Researcher: What is the target, and where does the binder sit?

Modeller: It is a gene transfer agent family protein from Novosphingobium. The binder, a nanobody, sits on a mostly helical surface with an adjoining strand and loop. Every structure and binding outcome here comes from computation, not from experiment.

Researcher: The target sequence is: METRINRLFAGEERAFWLPMSRVIAFEREAGCSIFALFYALGENLGAAESGDMVLIGASDARLKQCHSLISNALIGAGESEQEARDLIQTYCFPARPAIHDAALAFQILRAAIYGIQLPEGSKKKADDATLSPS

The starting nanobody, numbered sequentially rather than by an antibody scheme, is: DVQLVESGGGVVQPGGSLRLSCVASGYDVVDLLTGWYRQAPGKEREKVAHIGLTGRPYYADSAKGRFTISRDESKNTVYLQMNSLRPEDTAAYYCRALDFLEDAEYWGQGTLVTVSS

Folding the sequences together gives this model.
Amino acid sequence: METRINRLFAGEERAFWLPMSRVIAFEREAGCSIFALFYALGENLGAAESGDMVLIGASDARLKQCHSLISNALIGAGESEQEARDLIQTYCFPARPAIHDAALAFQILRAAIYGIQLPEGSKKKADDATLSPS
Amino acid sequence: DVQLVESGGGVVQPGGSLRLSCVASGYDVVDLLTGWYRQAPGKEREKVAHIGLTGRPYYADSAKGRFTISRDESKNTVYLQMNSLRPEDTAAYYCRALDFLEDAEYWGQGTLVTVSS
């Protein structure tokens, strides 16, 4: 199980990770728990596809929560505070629709809360133990 | 790479049932919005149902009360249970995954459902 995730952000594959020091910093900055943000983002993203208007970040605090989470995860994975700040400022809302920030924050939180299953340890193993098409 | 493989389509009589499966690879079904669309001959493709990231289902009006969407995270699979099938449900059914992060969507190849006597 991995609590670290790699995703395309700001034009390249970047690592995101929330060690406990970054969770503490996030919760102090955002005024909400990682669990509360995770649930809210999951519900908002699911509803958005149905055509319902669920405003992610209806207050500055909620969009700030997504940006704070992403920033802390960049720092946790090795970015400096200044670089993380610059990346958020340059590539997150309003440079792109806020739903992309919400989607990234959600996936970072899912990895932190539930973990990500890696392929069978360090070895690729054939998931084609059954019949393989040609 | 993201791949979606549908199965479970076939020919059934009116009032019958089918269960469609969409096996996903290249992503975890809890990270992308996954759902079912259909296209009948001569009609535009339309949403049938999707499952939200928390597992909450969403249905088009034509599906409510007859169809059930679910997922099995351990098999990375999304299901559509279709009951009380009618001739107007005849269509090609497609699995779709929506990635808000990459602003991308992925489609399966489709599975044909025919409801006829």
């Amino acid at each position: 199980m991995e609590t670290r995730i790699n995703r395309l952000f700001a034009g390249e594959e970047r690592a995101f990770w929330l060690p406990m020091s970054r969770v503490i910093a996030f919760e102090r900055e955002a005024g909400c728990s990682i669990f509360a943000l995770f649930y809210a983002l999951g519900e908002n993203l699911g509803a958005a596809e149905s055509g319902d208007m669920v405003l992610i970040g209806a207050s500055d605090a909620r969009l700030k929560q997504c940006h704070s989470l992403i920033s802390n995860a960049l720092i946790g994975a090795g970015e400096s505070e200044q670089e993380a700040r610059d990346l958020i400022q340059t590539y997150c809302f309003p440079a792109r629709p806020a739903i992309h920030d919400a989607a990234l924050a959600f996936q970072i939180l899912r990895a932190a809360i539930y973990g990500i299953q890696l392929p069978e340890g360090s070895k690729k193993k054939a998931d084609d133990a059954t019949l393989s098409p040609s | 790479d993201v791949q979606l493989v549908e199965s479970g389509g076939g020919v059934v009589q009116p009032g019958g049932s089918l269960r469609l499966s969409c096996v996903a690879s290249g992503y975890d079904v809890v990270d992308l919005l996954t759902g079912w669309y259909r296209q009948a001959p001569g009609k535009e493709r339309e949403k049938v149902a999707h499952i939200g990231l928390t597992g909450r289902p969403y249905y088009a009006d034509s599906a409510k009360g007859r169809f059930t969407i679910s997922r099995d995270e351990s098999k990375n699979t999304v299901y559509l249970q279709m009951n009380s099938l009618r001739p107007e449900d005849t269509a090609a059914y497609y699995c779709r995954a929506l990635d808000f992060l990459e602003d991308a969507e992925y489609w399966g190849q489709g599975t044909l459902v025919t409801v006829s006597s």

What does the opening round, p.Asp28Ser + p.Leu32Tyr, do?

Modeller: The modelled interface deteriorates. Asp28 in CDR1 forms a salt bridge with target Arg110, which serine cannot, while Leu32 has no stable contact. The variant has no reliable pose, so the cause is uncertain.

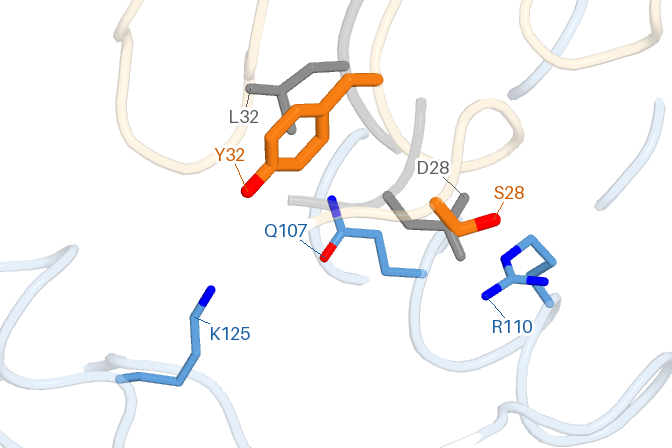
The p.Asp28Ser + p.Leu32Tyr edits near target Gln107 and Arg110, with old side chains gray, new ones orange and target residues blue. Only one of the repeated predictions is pictured each time, with dashes for its possible hydrogen bonds; only those that persist from model to model count as bonds in the text.

Researcher: What about p.Thr54Leu, in CDR2?

Modeller: The modelled interface improves greatly. Threonine touches target Gly42 and hydrogen-bonds to Glu43. Leucine gives up that bond but, in a shifted pose, lies against both residues plus Phe38, Tyr39 and Phe106. Covering this aromatic patch probably outweighs the polar contact. This becomes the working design.

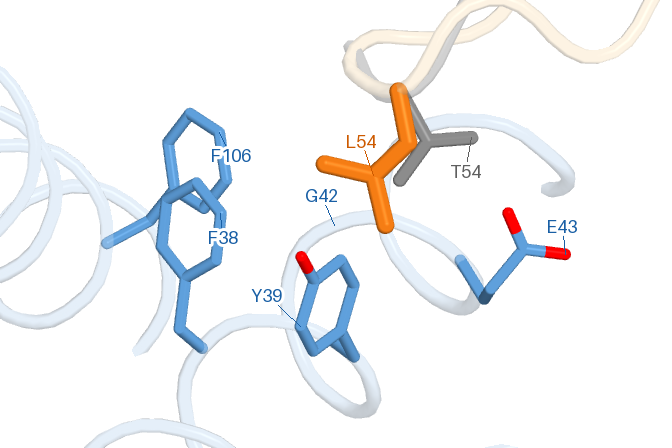
The p.Thr54Leu edit with target Phe38, Tyr39 and Phe106.

Researcher: And p.Tyr58Val, also in CDR2?

Modeller: Here the modelled interface deteriorates sharply, leaving no dependable pose. Tyrosine's ring rests on target Gly46 and Ala47, and valine is probably too short to cover them.

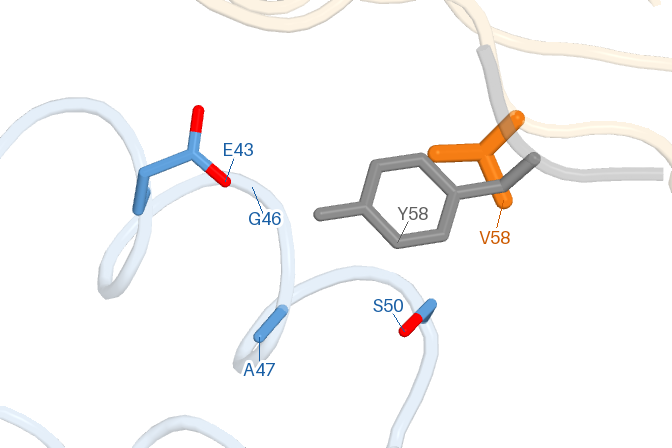
The p.Tyr58Val edit beside target Gly46 and Ala47.

Researcher: How does p.Val30Ala + p.Leu33Tyr fare in CDR1?

Modeller: The pair makes the modelled interface deteriorate badly. Alanine still touches target Arg110, but position 33 trades target Gly46 and Glu49 for Gly51. The pose moves, and binder Phe100 loses target Ala48. The larger ring may be displacing the binder, though neither edit is isolated.

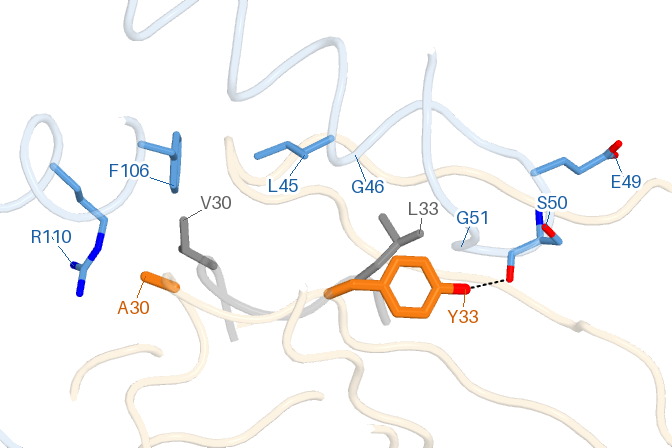
The p.Val30Ala + p.Leu33Tyr edits with target Gly46, Glu49, Gly51 and Arg110.

Researcher: What happens with p.Asp31Glu + p.Gly52Arg?

Modeller: The modelled interface deteriorates. Glutamate keeps aspartate's salt bridges to target Arg7 and Arg110. Where glycine only grazes target Gly46, arginine reaches Glu43, Ala47, Ser50 and Asp52. However, the pose shifts: binder His50 loses its bond to target Gly46's backbone, and binder Tyr58 leaves Gly46 and Ala47. The new contacts apparently do not repay those losses.

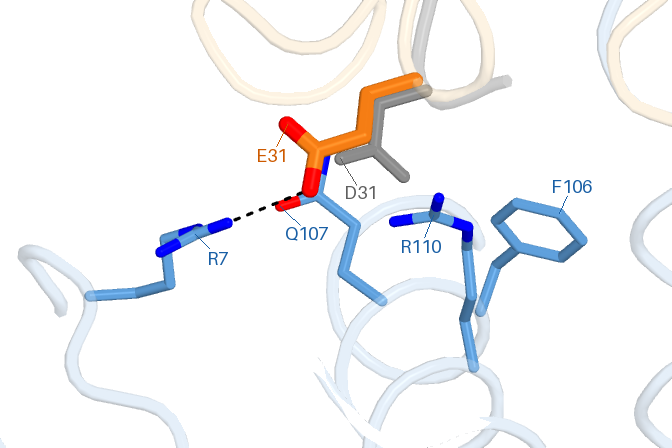
The p.Asp31Glu edit with target Arg7, Gln107 and Arg110.

Researcher: And p.Leu54Met + p.Phe100Leu?

Modeller: With these, the modelled interface deteriorates. Methionine lets go of target Tyr39 and Glu43. In CDR3, Phe100 contacts target Leu45, Ala48 and Ile99, and leucine misses Ala48. The shifted binder also loses Asp28's salt bridge. Both replacements are hydrophobic, so shape may matter.

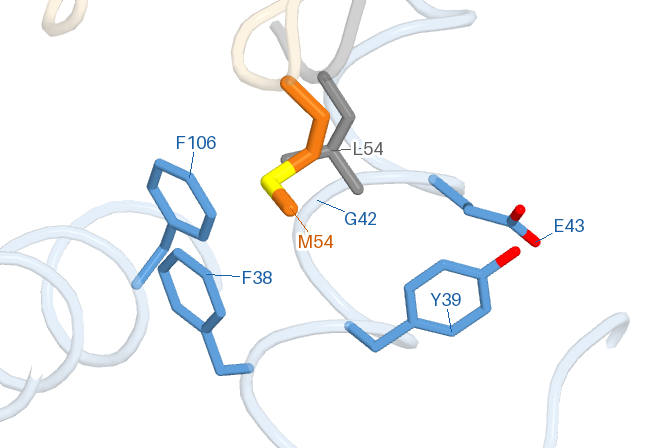
The p.Leu54Met edit among target Phe38, Tyr39, Glu43 and Phe106.

Researcher: What about p.Asp28Arg + p.Phe100Leu?

Modeller: The modelled interface deteriorates. Arginine gives up the salt bridge to like-charged target Arg110 and reaches Gly115 and Ile116 instead. Leu100 keeps target Leu45 and its backbone bond to His100 but loses Ala48 and Ile99. As the pose moves, binder Asp31 also loses its bridge to Arg110. Either edit could be responsible.

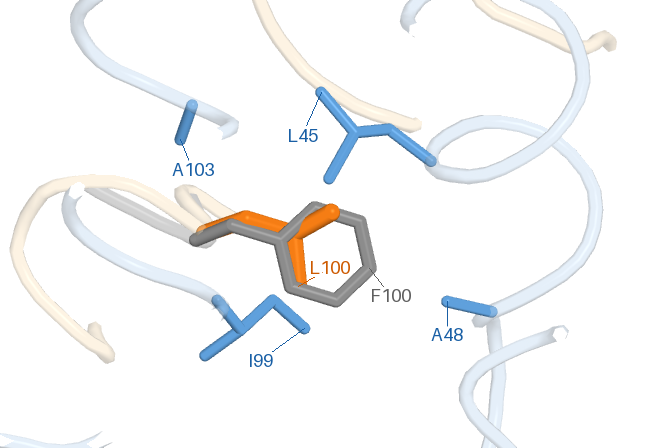
The p.Phe100Leu edit with target Leu45, Ala48 and Ile99.

Researcher: What comes of p.Val30Thr + p.Leu54Thr?

Modeller: The modelled interface deteriorates severely, and no trustworthy pose emerges. Valine's contact with target Arg110 and leucine's with the aromatic patch are both at stake. Giving up leucine probably hurts, but the starting design holds a pose with Thr54, so that may not be everything.

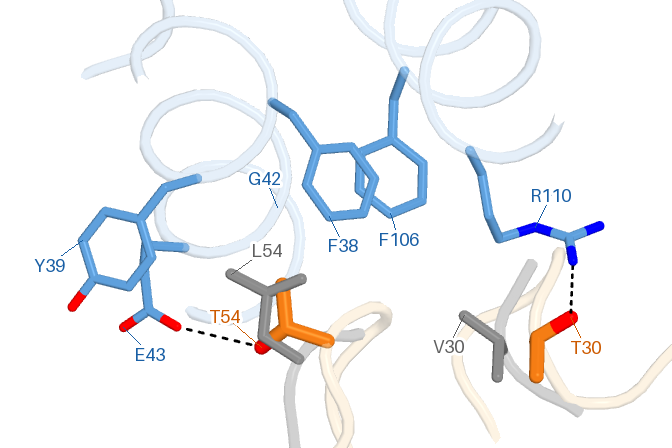
The p.Val30Thr + p.Leu54Thr edits with target Phe38, Tyr39, Phe106 and Arg110.

Researcher: And p.Tyr27Asn + p.Leu53Met?

Modeller: The modelled interface improves, and both edits join the working design. Position 27 in CDR1 has no stable contact before or after. In CDR2, methionine keeps leucine's contacts with target Leu45 and Phe106 and adds Gly42, while framework Lys47 gains contact with target Glu49. Methionine's flexible reach may help, but it is not tested alone.

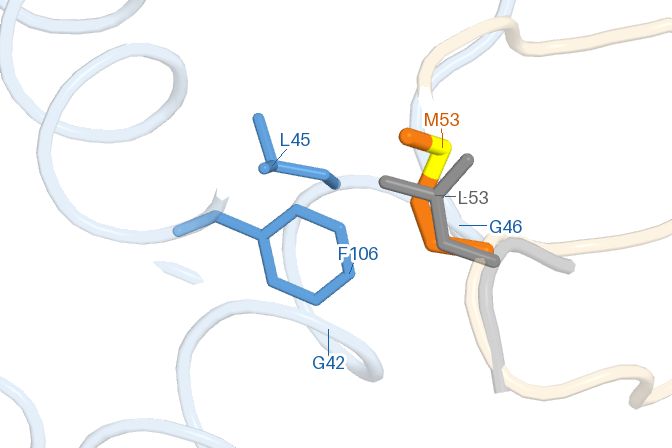
The p.Leu53Met edit with target Gly42, Leu45 and Phe106.

Researcher: What does p.Phe100Val do?

Modeller: The modelled interface deteriorates steeply. Valine retains target Ile99 and the backbone bond to His100, and picks up Ala103, but loses Leu45 and Ala48. Phenylalanine seems to span two helices in a way that neither valine nor leucine matches.

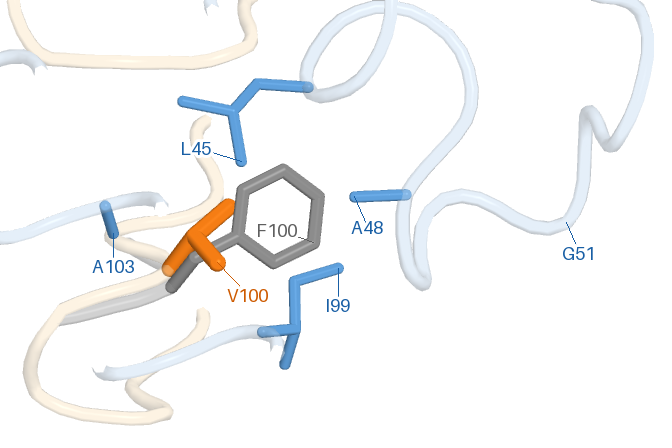
The p.Phe100Val edit with target Leu45, Ala48, Ile99 and Ala103.

Researcher: How about p.Leu33His + p.Leu98Phe?

Modeller: Under this pair the modelled interface deteriorates. Histidine keeps leucine's contact with target Gly46 and adds packing and a backbone hydrogen bond at Ala48. Leu98 in CDR3 brushes target Ser50 and Gly51, whereas phenylalanine finds no lasting contact. These changes do not clearly explain the decline.

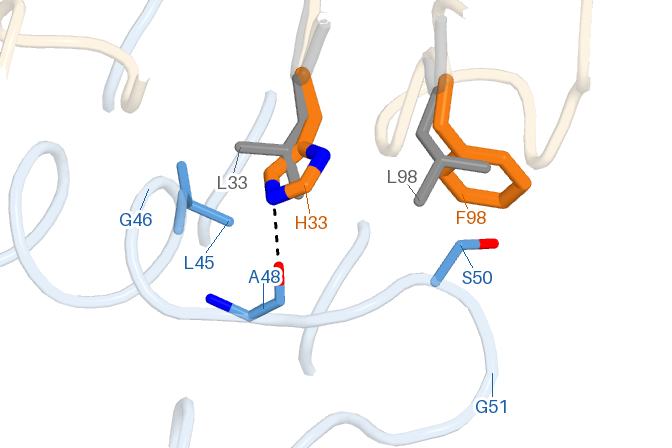
The p.Leu33His + p.Leu98Phe edits near target Gly46, Ala48, Ser50 and Gly51.

Researcher: And p.Val30Ser + p.Glu102Tyr?

Modeller: The modelled interface improves, so the working design takes both. Serine touches target Arg110, as valine does. In CDR3, glutamate scarcely reaches target Leu8, but tyrosine lies against it and hydrogen-bonds to its backbone. Target Glu49 gains binder Leu33 and Tyr37 as partners while losing Lys47. A ring with a hydroxyl plausibly suits that strand, though the edits' contributions cannot be separated.

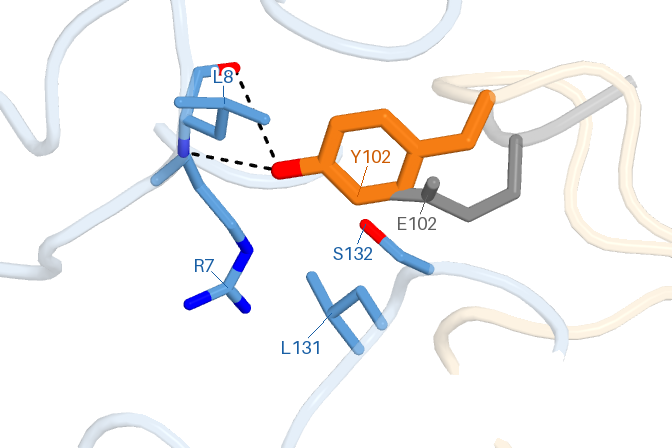
The p.Glu102Tyr edit beside target Arg7 and Leu8.

Researcher: What about p.Leu33Tyr + p.Ala104Tyr?

Modeller: The modelled interface deteriorates. Tyr33 touches target Gly46 and Glu49, like leucine, and position 104 in CDR3 makes no stable contact either way. But binder Tyr37 and His50 both lose Glu49, which suggests that a ring at 33 may crowd its neighbours.

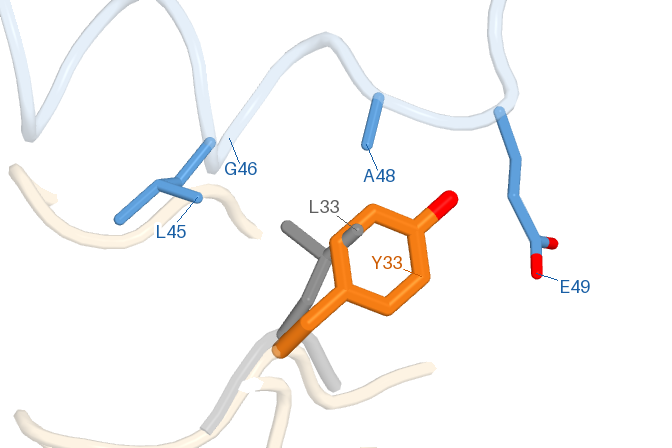
The p.Leu33Tyr edit with target Gly46 and Glu49.

Researcher: And p.Asn27Met + p.Tyr58Lys?

Modeller: The result is that the modelled interface deteriorates. Position 27 still has no stable partner. Tyr58 covers target Gly46, Ala47 and Ser50, while lysine only skims Ser50. Binder His50 loses Gly46 and Glu49. Binder Lys47 and Asp99 gain polar contacts, but these apparently cannot replace the flat ring.

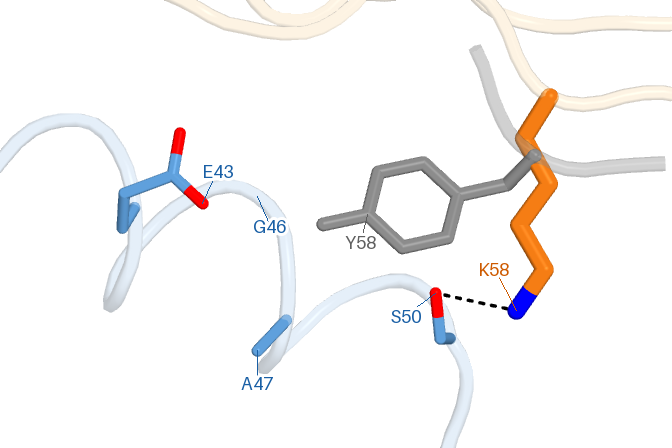
The p.Tyr58Lys edit near target Gly46, Ala47 and Ser50.

Researcher: What does p.Leu98Ile do?

Modeller: The modelled interface is essentially unchanged, and the working design keeps leucine. Isoleucine drops the contact with target Glu49, while binder Leu101 gains one with target Gln107, perhaps an even trade.

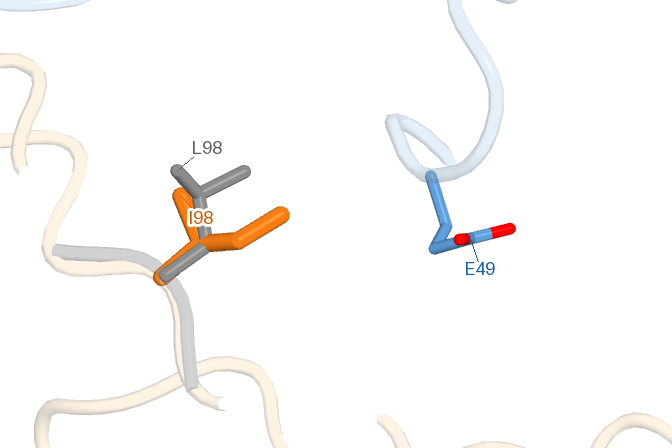
The p.Leu98Ile edit near target Glu49.

Researcher: Which design is best overall?

Modeller: The one carrying p.Tyr27Asn + p.Val30Ser + p.Leu53Met + p.Thr54Leu + p.Glu102Tyr. Its modelled interface is confidently predicted and greatly improved over the start.

Its sequence is: DVQLVESGGGVVQPGGSLRLSCVASGNDVSDLLTGWYRQAPGKEREKVAHIGMLGRPYYADSAKGRFTISRDESKNTVYLQMNSLRPEDTAAYYCRALDFLYDAEYWGQGTLVTVSS

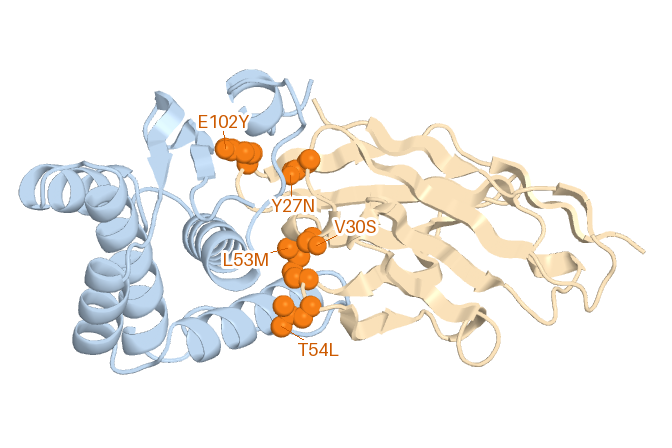
The final complex, with the target pale blue, the binder pale orange and side chains that differ from the start as orange spheres.

Researcher: So what does this target want from a binder?

Modeller: The predictions favor hydrophobic coverage of its helices. Single edits give the clearest support: binder Leu54 against target Phe38, Tyr39 and Phe106, Tyr58 over Gly46 and Ala47, and Phe100 across Leu45, Ala48 and Ile99. Binder Met53 by target Leu45 and Tyr102 by Leu8 also look favorable, though each comes with a second edit.

Around that core, the best design pairs its acidic Asp28 with target Arg110, and Asp31 with both Arg7 and Arg110. Its Arg56 meets target Glu43, and its Arg96 and Tyr37 meet Glu49.

The predictions argue against replacing the rings at binder positions 58 and 100 with the aliphatic or charged side chains tried. More tentatively, they disfavor rings at 33, arginine at 52 and removing the acid at 28.